# Mutating a Helical Minibinder Against a Bacterial RES Domain Protein

The target was a bacterial RES domain-containing protein, and the starting design was a 72-residue minibinder with four helices.

Target sequence: MVKARRDNRLIDAIEAIEPVVFEGNVWRLVRDGRDPLLCSASGGRWDDGTFDVLYTSTSRSGALEEMRFHLMRGQPIMPSKVKYRMFEIELLLERALRFLDLDALSDVGLNTETFGRLSYEQKNDEYPRTQEIGEVAHFLDFDGLIVPSARSDTNNAVVFCDKVRSLPESTLRDHGLVDWEK

Starting design: SEERREFKRQVEEVIRERRAGLFDQSEPLTLEVLFELYQQKYGDLYPNFDAFLDMAEDAFTIPDLLDAMNDQ

The predicted pose of the binder on its target:
Amino acid sequence: MVKARRDNRLIDAIEAIEPVVFEGNVWRLVRDGRDPLLCSASGGRWDDGTFDVLYTSTSRSGALEEMRFHLMRGQPIMPSKVKYRMFEIELLLERALRFLDLDALSDVGLNTETFGRLSYEQKNDEYPRTQEIGEVAHFLDFDGLIVPSARSDTNNAVVFCDKVRSLPESTLRDHGLVDWEK
Amino acid sequence: SEERREFKRQVEEVIRERRAGLFDQSEPLTLEVLFELYQQKYGDLYPNFDAFLDMAEDAFTIPDLLDAMNDQ
Repeated sequence: MVKARRDNRLIDAIEAIEPVVFEGNVWRLVRDGRDPLLCSASGGRWDDGTFDVLYTSTSRSGALEEMRFHLMRGQPIMPSKVKYRMFEIELLLERALRFLDLDALSDVGLNTETFGRLSYEQKNDEYPRTQEIGEVAHFLDFDGLIVPSARSDTNNAVVFCDKVRSLPESTLRDHGLVDWEK
Repeated sequence: SEERREFKRQVEEVIRERRAGLFDQSEPLTLEVLFELYQQKYGDLYPNFDAFLDMAEDAFTIPDLLDAMNDQ
């Protein structure tokens, strides 16, 4: 089976971006009872499903806004009884690829006009490029991404779990169950 | 993995069929209802709701799953 070749122009563009050190607290909501440090290759916005990632937000309010948006989709009712728990993680990325804003993403070929505003059925108009950016960054041995959030005025930190030095449980702080009524 | 992709395809199919009117629509499409519909179509491949959700969270990001369920 022949896999699609990587875009050499994208490789060159990402390789030219100087890695940064990100050291800070990040935030992640998980279903109550789930391990907050459990990485997955789910094929989200920034991973093509071929390597394990952990999605986080660089702010507590950003994590809440993102999940509230998806849970409610503009509806006043919380229809599911599934409970979510907030965790804070002390994160060190030694070689992060940072895109400061949407212009930086546009410079590497992402169409940013509708960034984060496409429906699930339309995500194929955006996700192939954002996933390609993540895959090339992973290929070039970055240990994560710092990217604009699609939902808030904050950033997401996407951890490449096989590249980062470690995410031990000692970096984890449990902030308890999320109360969506507040 | 091939198991994750198949599960994702199956869940997406259940959601599309529900949207097309092929299942009961008297309740909102919650994660609980999604599990019931999945069992109706594919059988008891997952022994309980938590096992289904474990696989769902492995096959989707939670935001993407919720978007798929709630897409207009």

All structures and binding outcomes here were predicted by computer rather than measured.

The binder's third helix presented acidic side chains to target Arg31 and Arg34. Its fourth helix lay along target Met67, His70, Leu71, Arg73, Tyr120 and Tyr127. The second helix and the loop before it met the target loop spanning Pro79 to Val82, while the first helix reached target Tyr120 and Glu121. Each mutant was made from the best design so far, called the current lead.

## D58E

Binder Asp58, in the third helix, hydrogen-bonded through its backbone to target Ser42. When glutamate took its place, predicted affinity roughly held, and the lead was unchanged. Glu58 kept the bond, as might be expected of a contact that does not use the side chain.

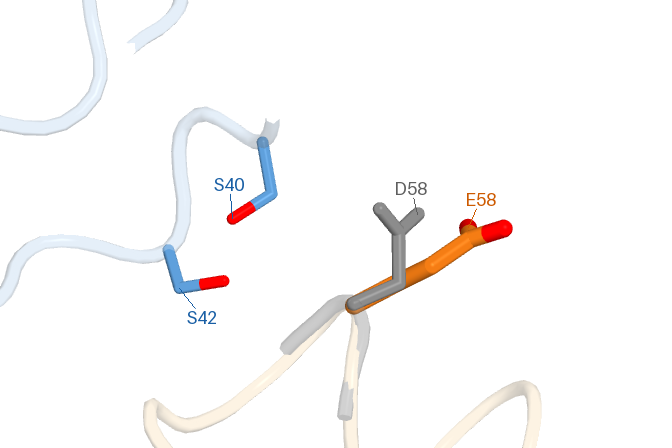
D58E near target Ser40 and Ser42, with the old side chain in gray, the new one in orange and target residues in blue. Only one of the repeated predictions is pictured each time, with dashes for its possible hydrogen bonds; the text follows the consensus of the predictions, so the two can differ.

## F60N

Binder Phe60, in the loop before the fourth helix, also made a backbone hydrogen bond to target Ser42. The F60N mutant performed far worse than the current lead in the prediction, and no reliable binding arrangement emerged. A backbone contact does not explain this; perhaps the ring helped shape the loop.

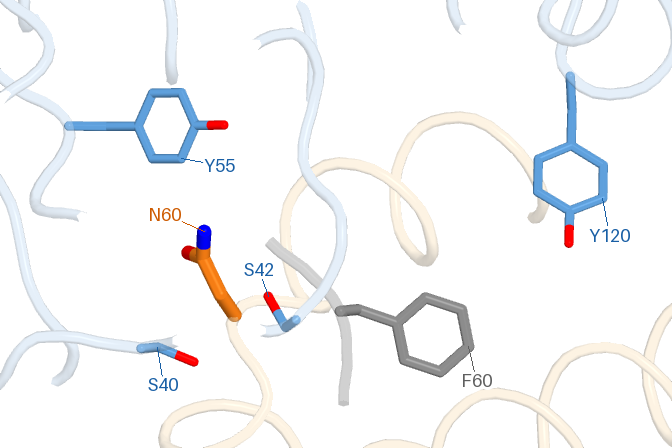
F60N with target Ser40, Ser42, Tyr55 and Tyr120.

## L53M

Binder Leu53, in the third helix, rested against target Arg31. With L53M, computed binding came out stronger, and the mutant became the current lead. Met53 still touched Arg31, and its flexible chain may have fitted the arginine's hydrocarbon stem better. A like-charge approach between binder Lys8 and target Lys123 also disappeared.

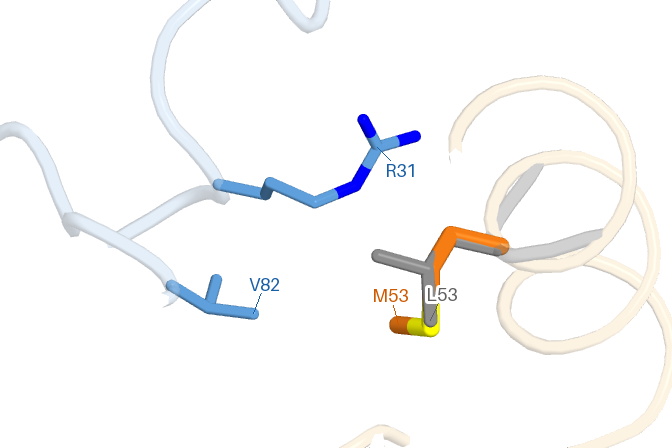
L53M with target Arg31 and Val82.

## E57K

Binder Glu57, in the third helix, lay against target Arg31 and Arg34, formed salt bridges with them, and bonded through its backbone to target Ser42. In silico, E57K lowered affinity sharply. The complex could not be modelled with confidence, probably because attraction to the arginines had turned into repulsion.

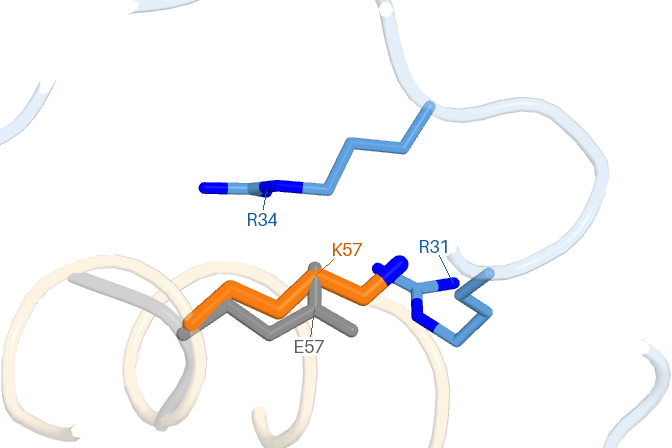
E57K laid onto the earlier design's pose, with target Arg31 and Arg34.

## E12M and D71F

Binder Glu12, in the first helix, touched and hydrogen-bonded to target Tyr120. Binder Asp71, near the chain's end, paired with target Arg73, contacted Ser119 and Tyr120, and sat near the like-charged Glu121. The double mutant was expected to bind more weakly than the current lead.

Met12 stayed against Tyr120 without the hydrogen bond, Phe71 only grazed Arg73, and binder residues 57 and 58 lost their backbone bonds to target Ser42. Giving up polar contacts was the likely cost, though neither mutation could be blamed alone.

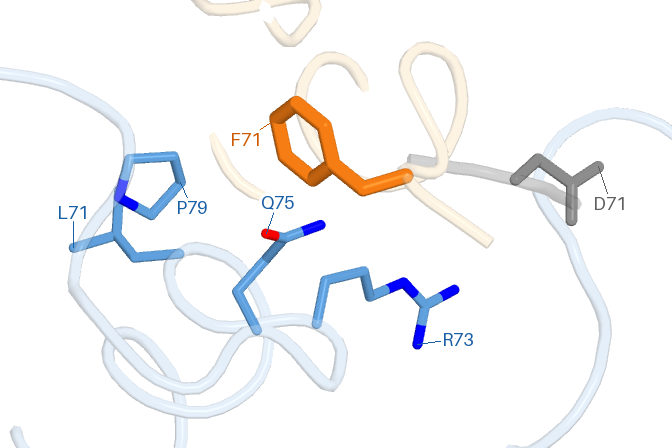
D71F with target Leu71, Arg73, Gln75 and Pro79, the old binder laid onto the new pose.

## E57G

Glycine replaced binder Glu57, the partner of target Arg31 and Arg34. Once it was introduced, predicted affinity fell steeply. Gly57 merely brushed target Arg34 and Ser40, and binder Ile62 left target Met67. Losing the salt bridges probably hurt even without repulsion, and glycine may also have loosened the helix.

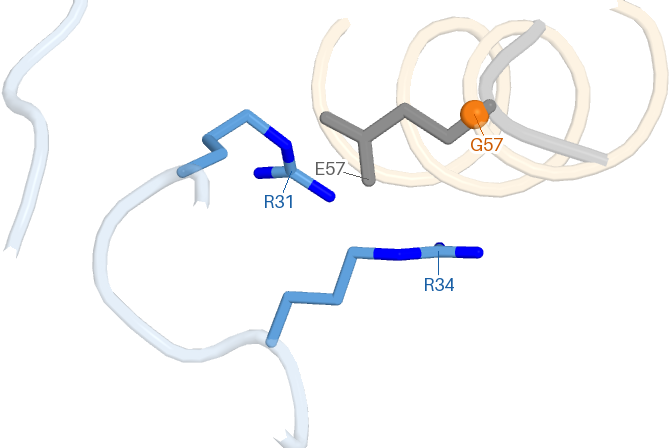
E57G with target Arg31 and Arg34.

## E57R

Arginine was next placed where binder Glu57 bridged target Arg31 and Arg34. This mutant fared much worse than the current lead in the calculation and had no dependable placement on the target. A long side chain apparently could not substitute for a negative one.

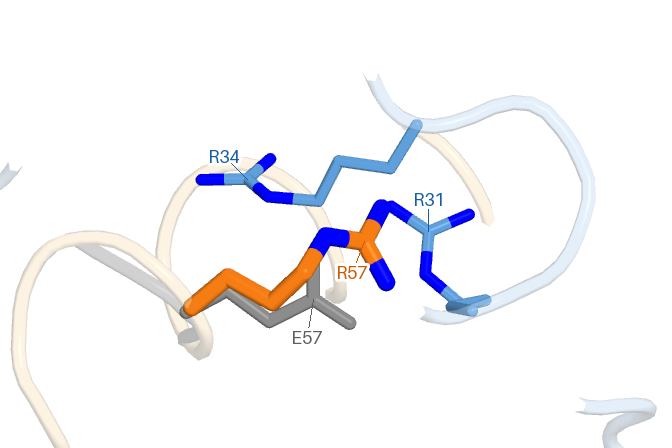
E57R laid onto the earlier design's pose, with target Arg31 and Arg34.

## L31F

Binder Leu31, in the second helix, packed against target Val82. With L31F, modelled binding came out stronger, and the mutation was carried forward. Phe31 kept the same partner, plausibly covering it with a broader nonpolar surface. The gain came although binder Glu57 lost its backbone bond to target Ser42.

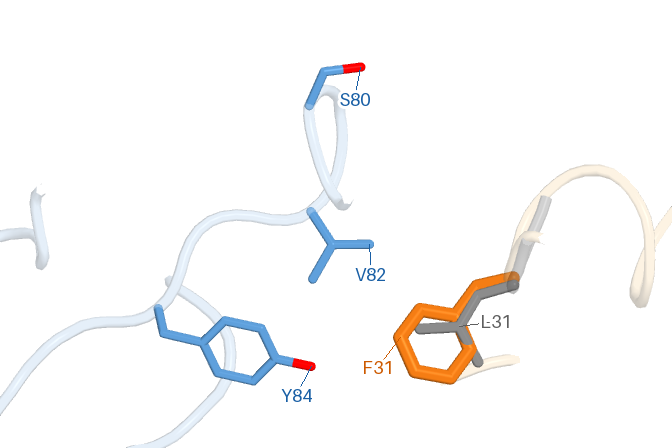
L31F with target Ser80, Val82 and Tyr84.

## D50E

Binder Asp50, in the third helix, formed a salt bridge with target Arg31. In silico, D50E left affinity about the same, so it was not kept. Glu50 preserved the bridge, suggesting that either acid could reach, and binder Glu57 regained its backbone bond to target Ser42.

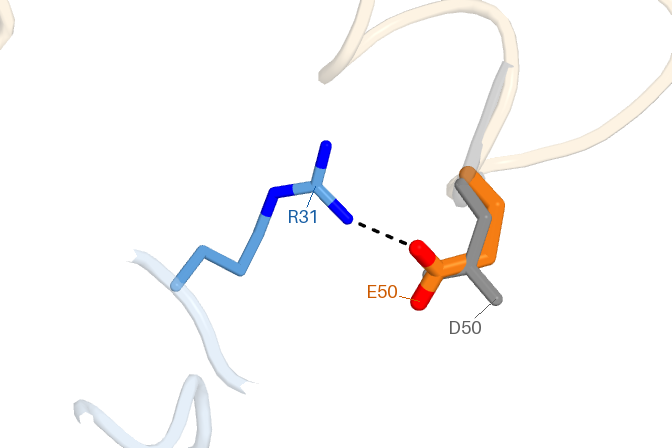
D50E with target Arg31.

## A68D

Binder Ala68, in the fourth helix, sat against target Tyr120. The A68D mutant was expected to bind on par with the current lead, which stayed in place. Asp68 still touched the tyrosine, while binder Glu12 stopped packing on it. The site seemed to accept a charge without rewarding it.

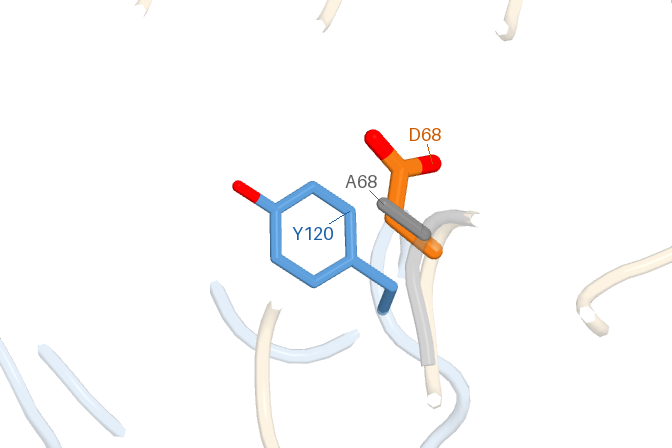
A68D with target Tyr120.

## F31Y and E57L

Binder Phe31 lay on target Val82, and binder Glu57 paired with target Arg31 and Arg34. When F31Y and E57L were introduced together, predicted affinity dropped greatly, and the mode of binding became uncertain. Removing the acid could have sufficed, given the earlier mutants at position 57, so the effect of tyrosine remained unknown.

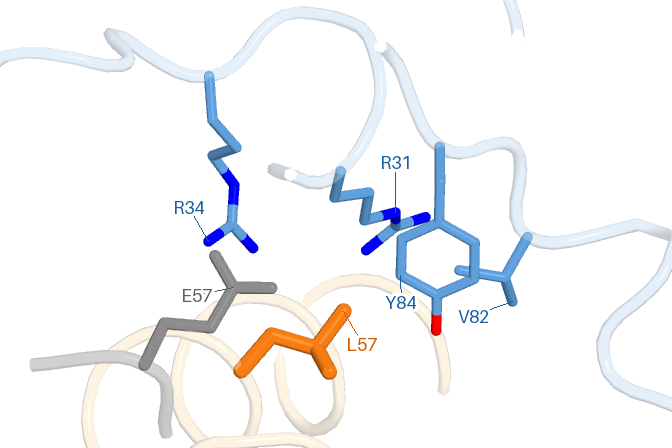
E57L with target Arg31, Arg34, Val82 and Tyr84.

## E57A

Alanine replaced binder Glu57, which both packed and paired with target Arg31 and Arg34. Against the target, this mutant performed far below the current lead in the model.

Ala57 only skimmed target Ser42, and binder Asp50 also lost its bridge to target Arg31. New contacts from binder Phe60 to target Ser42 and from binder Pro63 to target Met67 did not compensate. Since alanine suits helices, the missing acidic side chain was a likelier cause than a weakened fold.

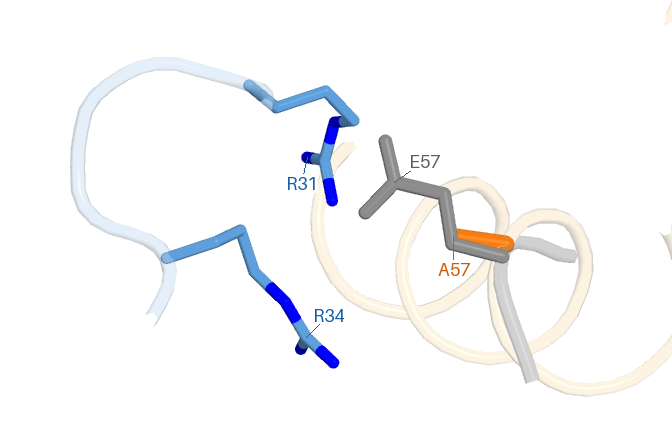
E57A with target Arg31 and Arg34.

## D44N and N70R

Binder Asp44, in a loop, had no lasting contact with the target, while binder Asn70, in the fourth helix, leaned on target Arg73. With D44N and N70R, computed binding came out stronger, and both entered the current lead.

Asn44 likewise made no steady contact. Arg70 hydrogen-bonded to the backbone of target Leu71 and Pro76, bonded through its own backbone to Gln75, and lay along Arg73, Gln75 and Met78. Binder Thr30 and Phe31 now reached target Met78, and binder Pro28 met target Pro79, although binder Asp71 lost some contact with target Tyr120 and Glu121. Arginine's reach and ability to donate bonds to backbone carbonyls offered a plausible explanation, but neither mutation was tested alone.

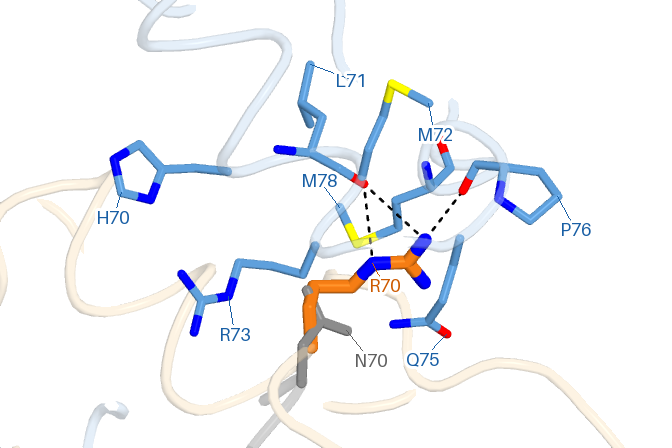
N70R with target His70, Leu71, Met72, Arg73, Gln75, Pro76 and Met78.

## F31N

Binder Phe31 now rested on target Met78 and Val82. In silico, F31N reduced affinity drastically, leaving no trustworthy model of the complex. A small polar amide presumably could not cover this nonpolar patch as leucine or phenylalanine had.

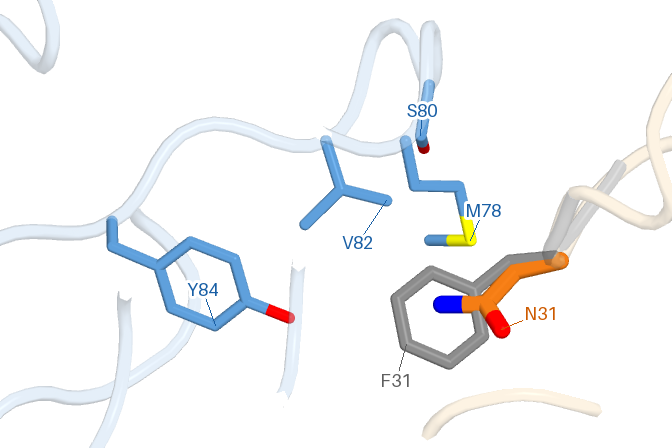
F31N laid onto the earlier design's pose, with target Met78, Ser80, Val82 and Tyr84.

## T30M

Binder Thr30, just before the second helix, nestled against target Met78, Pro79 and Ser80. The T30M mutant was expected to bind far more weakly than the current lead, and its position on the target was unresolved. Methionine may have crowded the target loop, or threonine may have been needed to cap the helix.

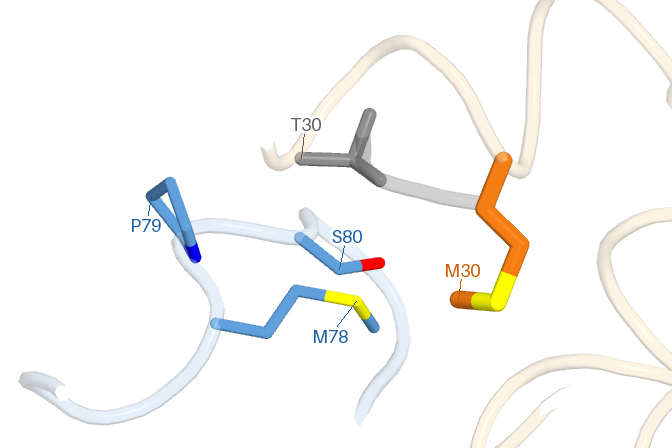
T30M laid onto the earlier design's pose, with target Met78, Pro79 and Ser80.

## P63Q and D64E

In the fourth helix, binder Pro63 touched target His70, while binder Asp64 paired with target Lys123 and both packed and hydrogen-bonded with Tyr127. When P63Q and D64E were put in, predicted affinity fell markedly. The new residues kept all these interactions, and only the packing of binder Arg4 on target Ala41 was lost. The contacts therefore did not explain the drop, nor could it be assigned to either mutation.

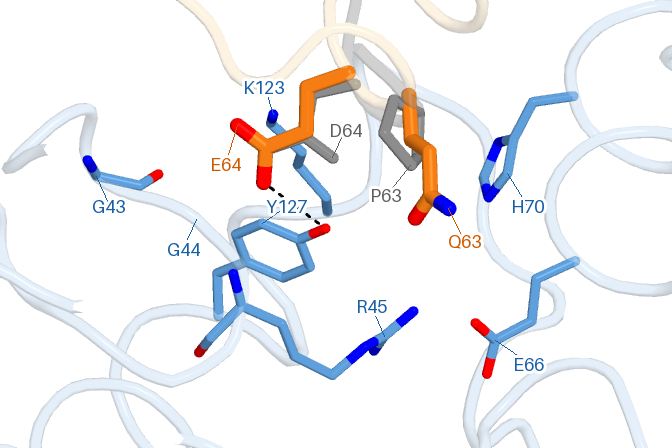
P63Q and D64E with target Gly43, Gly44, Arg45, Glu66, His70, Lys123 and Tyr127.

## E57A with Asn44 and Arg70 present

Binder Glu57 still bridged target Arg31 and Arg34 in the updated lead, where alanine was tried again. The mutant performed far worse than the current lead in the prediction. Ala57 made only a backbone bond to target Ser42, and binder Arg4, Lys8 and Pro28 each lost a contact. The added interactions around Arg70 apparently could not replace the salt bridges.

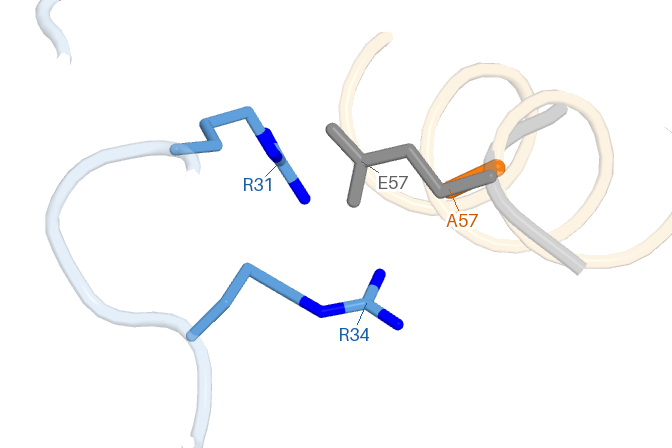
E57A with target Arg31 and Arg34.

## The resulting design

The best design carried L31F, D44N, L53M and N70R. It had a confidently modelled interface and was predicted to bind far better than the starting design.

Final sequence: SEERREFKRQVEEVIRERRAGLFDQSEPLTFEVLFELYQQKYGNLYPNFDAFMDMAEDAFTIPDLLDAMRDQ

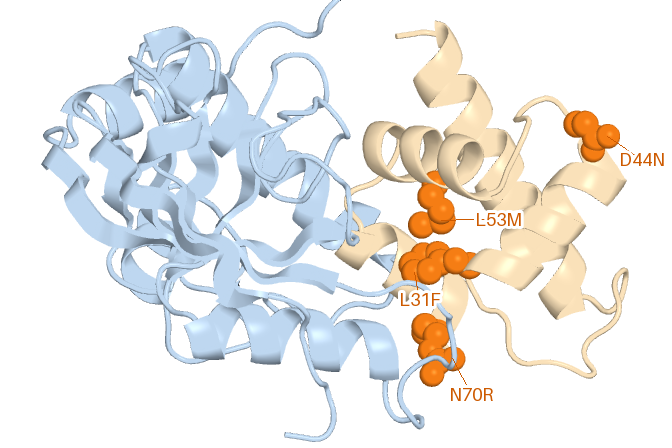
The final complex, with the target in pale blue, the binder in pale orange and the side chains that differ from the start as orange spheres.

## What this target wants from a binder

The predictions favored acidic side chains facing target Arg31 and Arg34, above all binder Glu57, for which every replacement tried fared far worse. Binder Asp54 and either acid at position 50 completed this cluster, with methionine preferred over leucine at 53. Target Met78 and Val82 were best served by a large nonpolar residue at binder position 31, with the compact Thr30 beside it. Arginine at binder position 70, introduced together with Asn44, appeared well suited to the backbone of the neighbouring target loop.

Binder positions 58 and 68 tolerated glutamate and aspartate, respectively, without gain. The predictions argued against basic or neutral residues at 57, asparagine at 31 or 60, and methionine at 30. They also disfavored the paired replacement of Glu12 and Asp71 with nonpolar residues, and of Pro63 and Asp64 with glutamine and glutamate.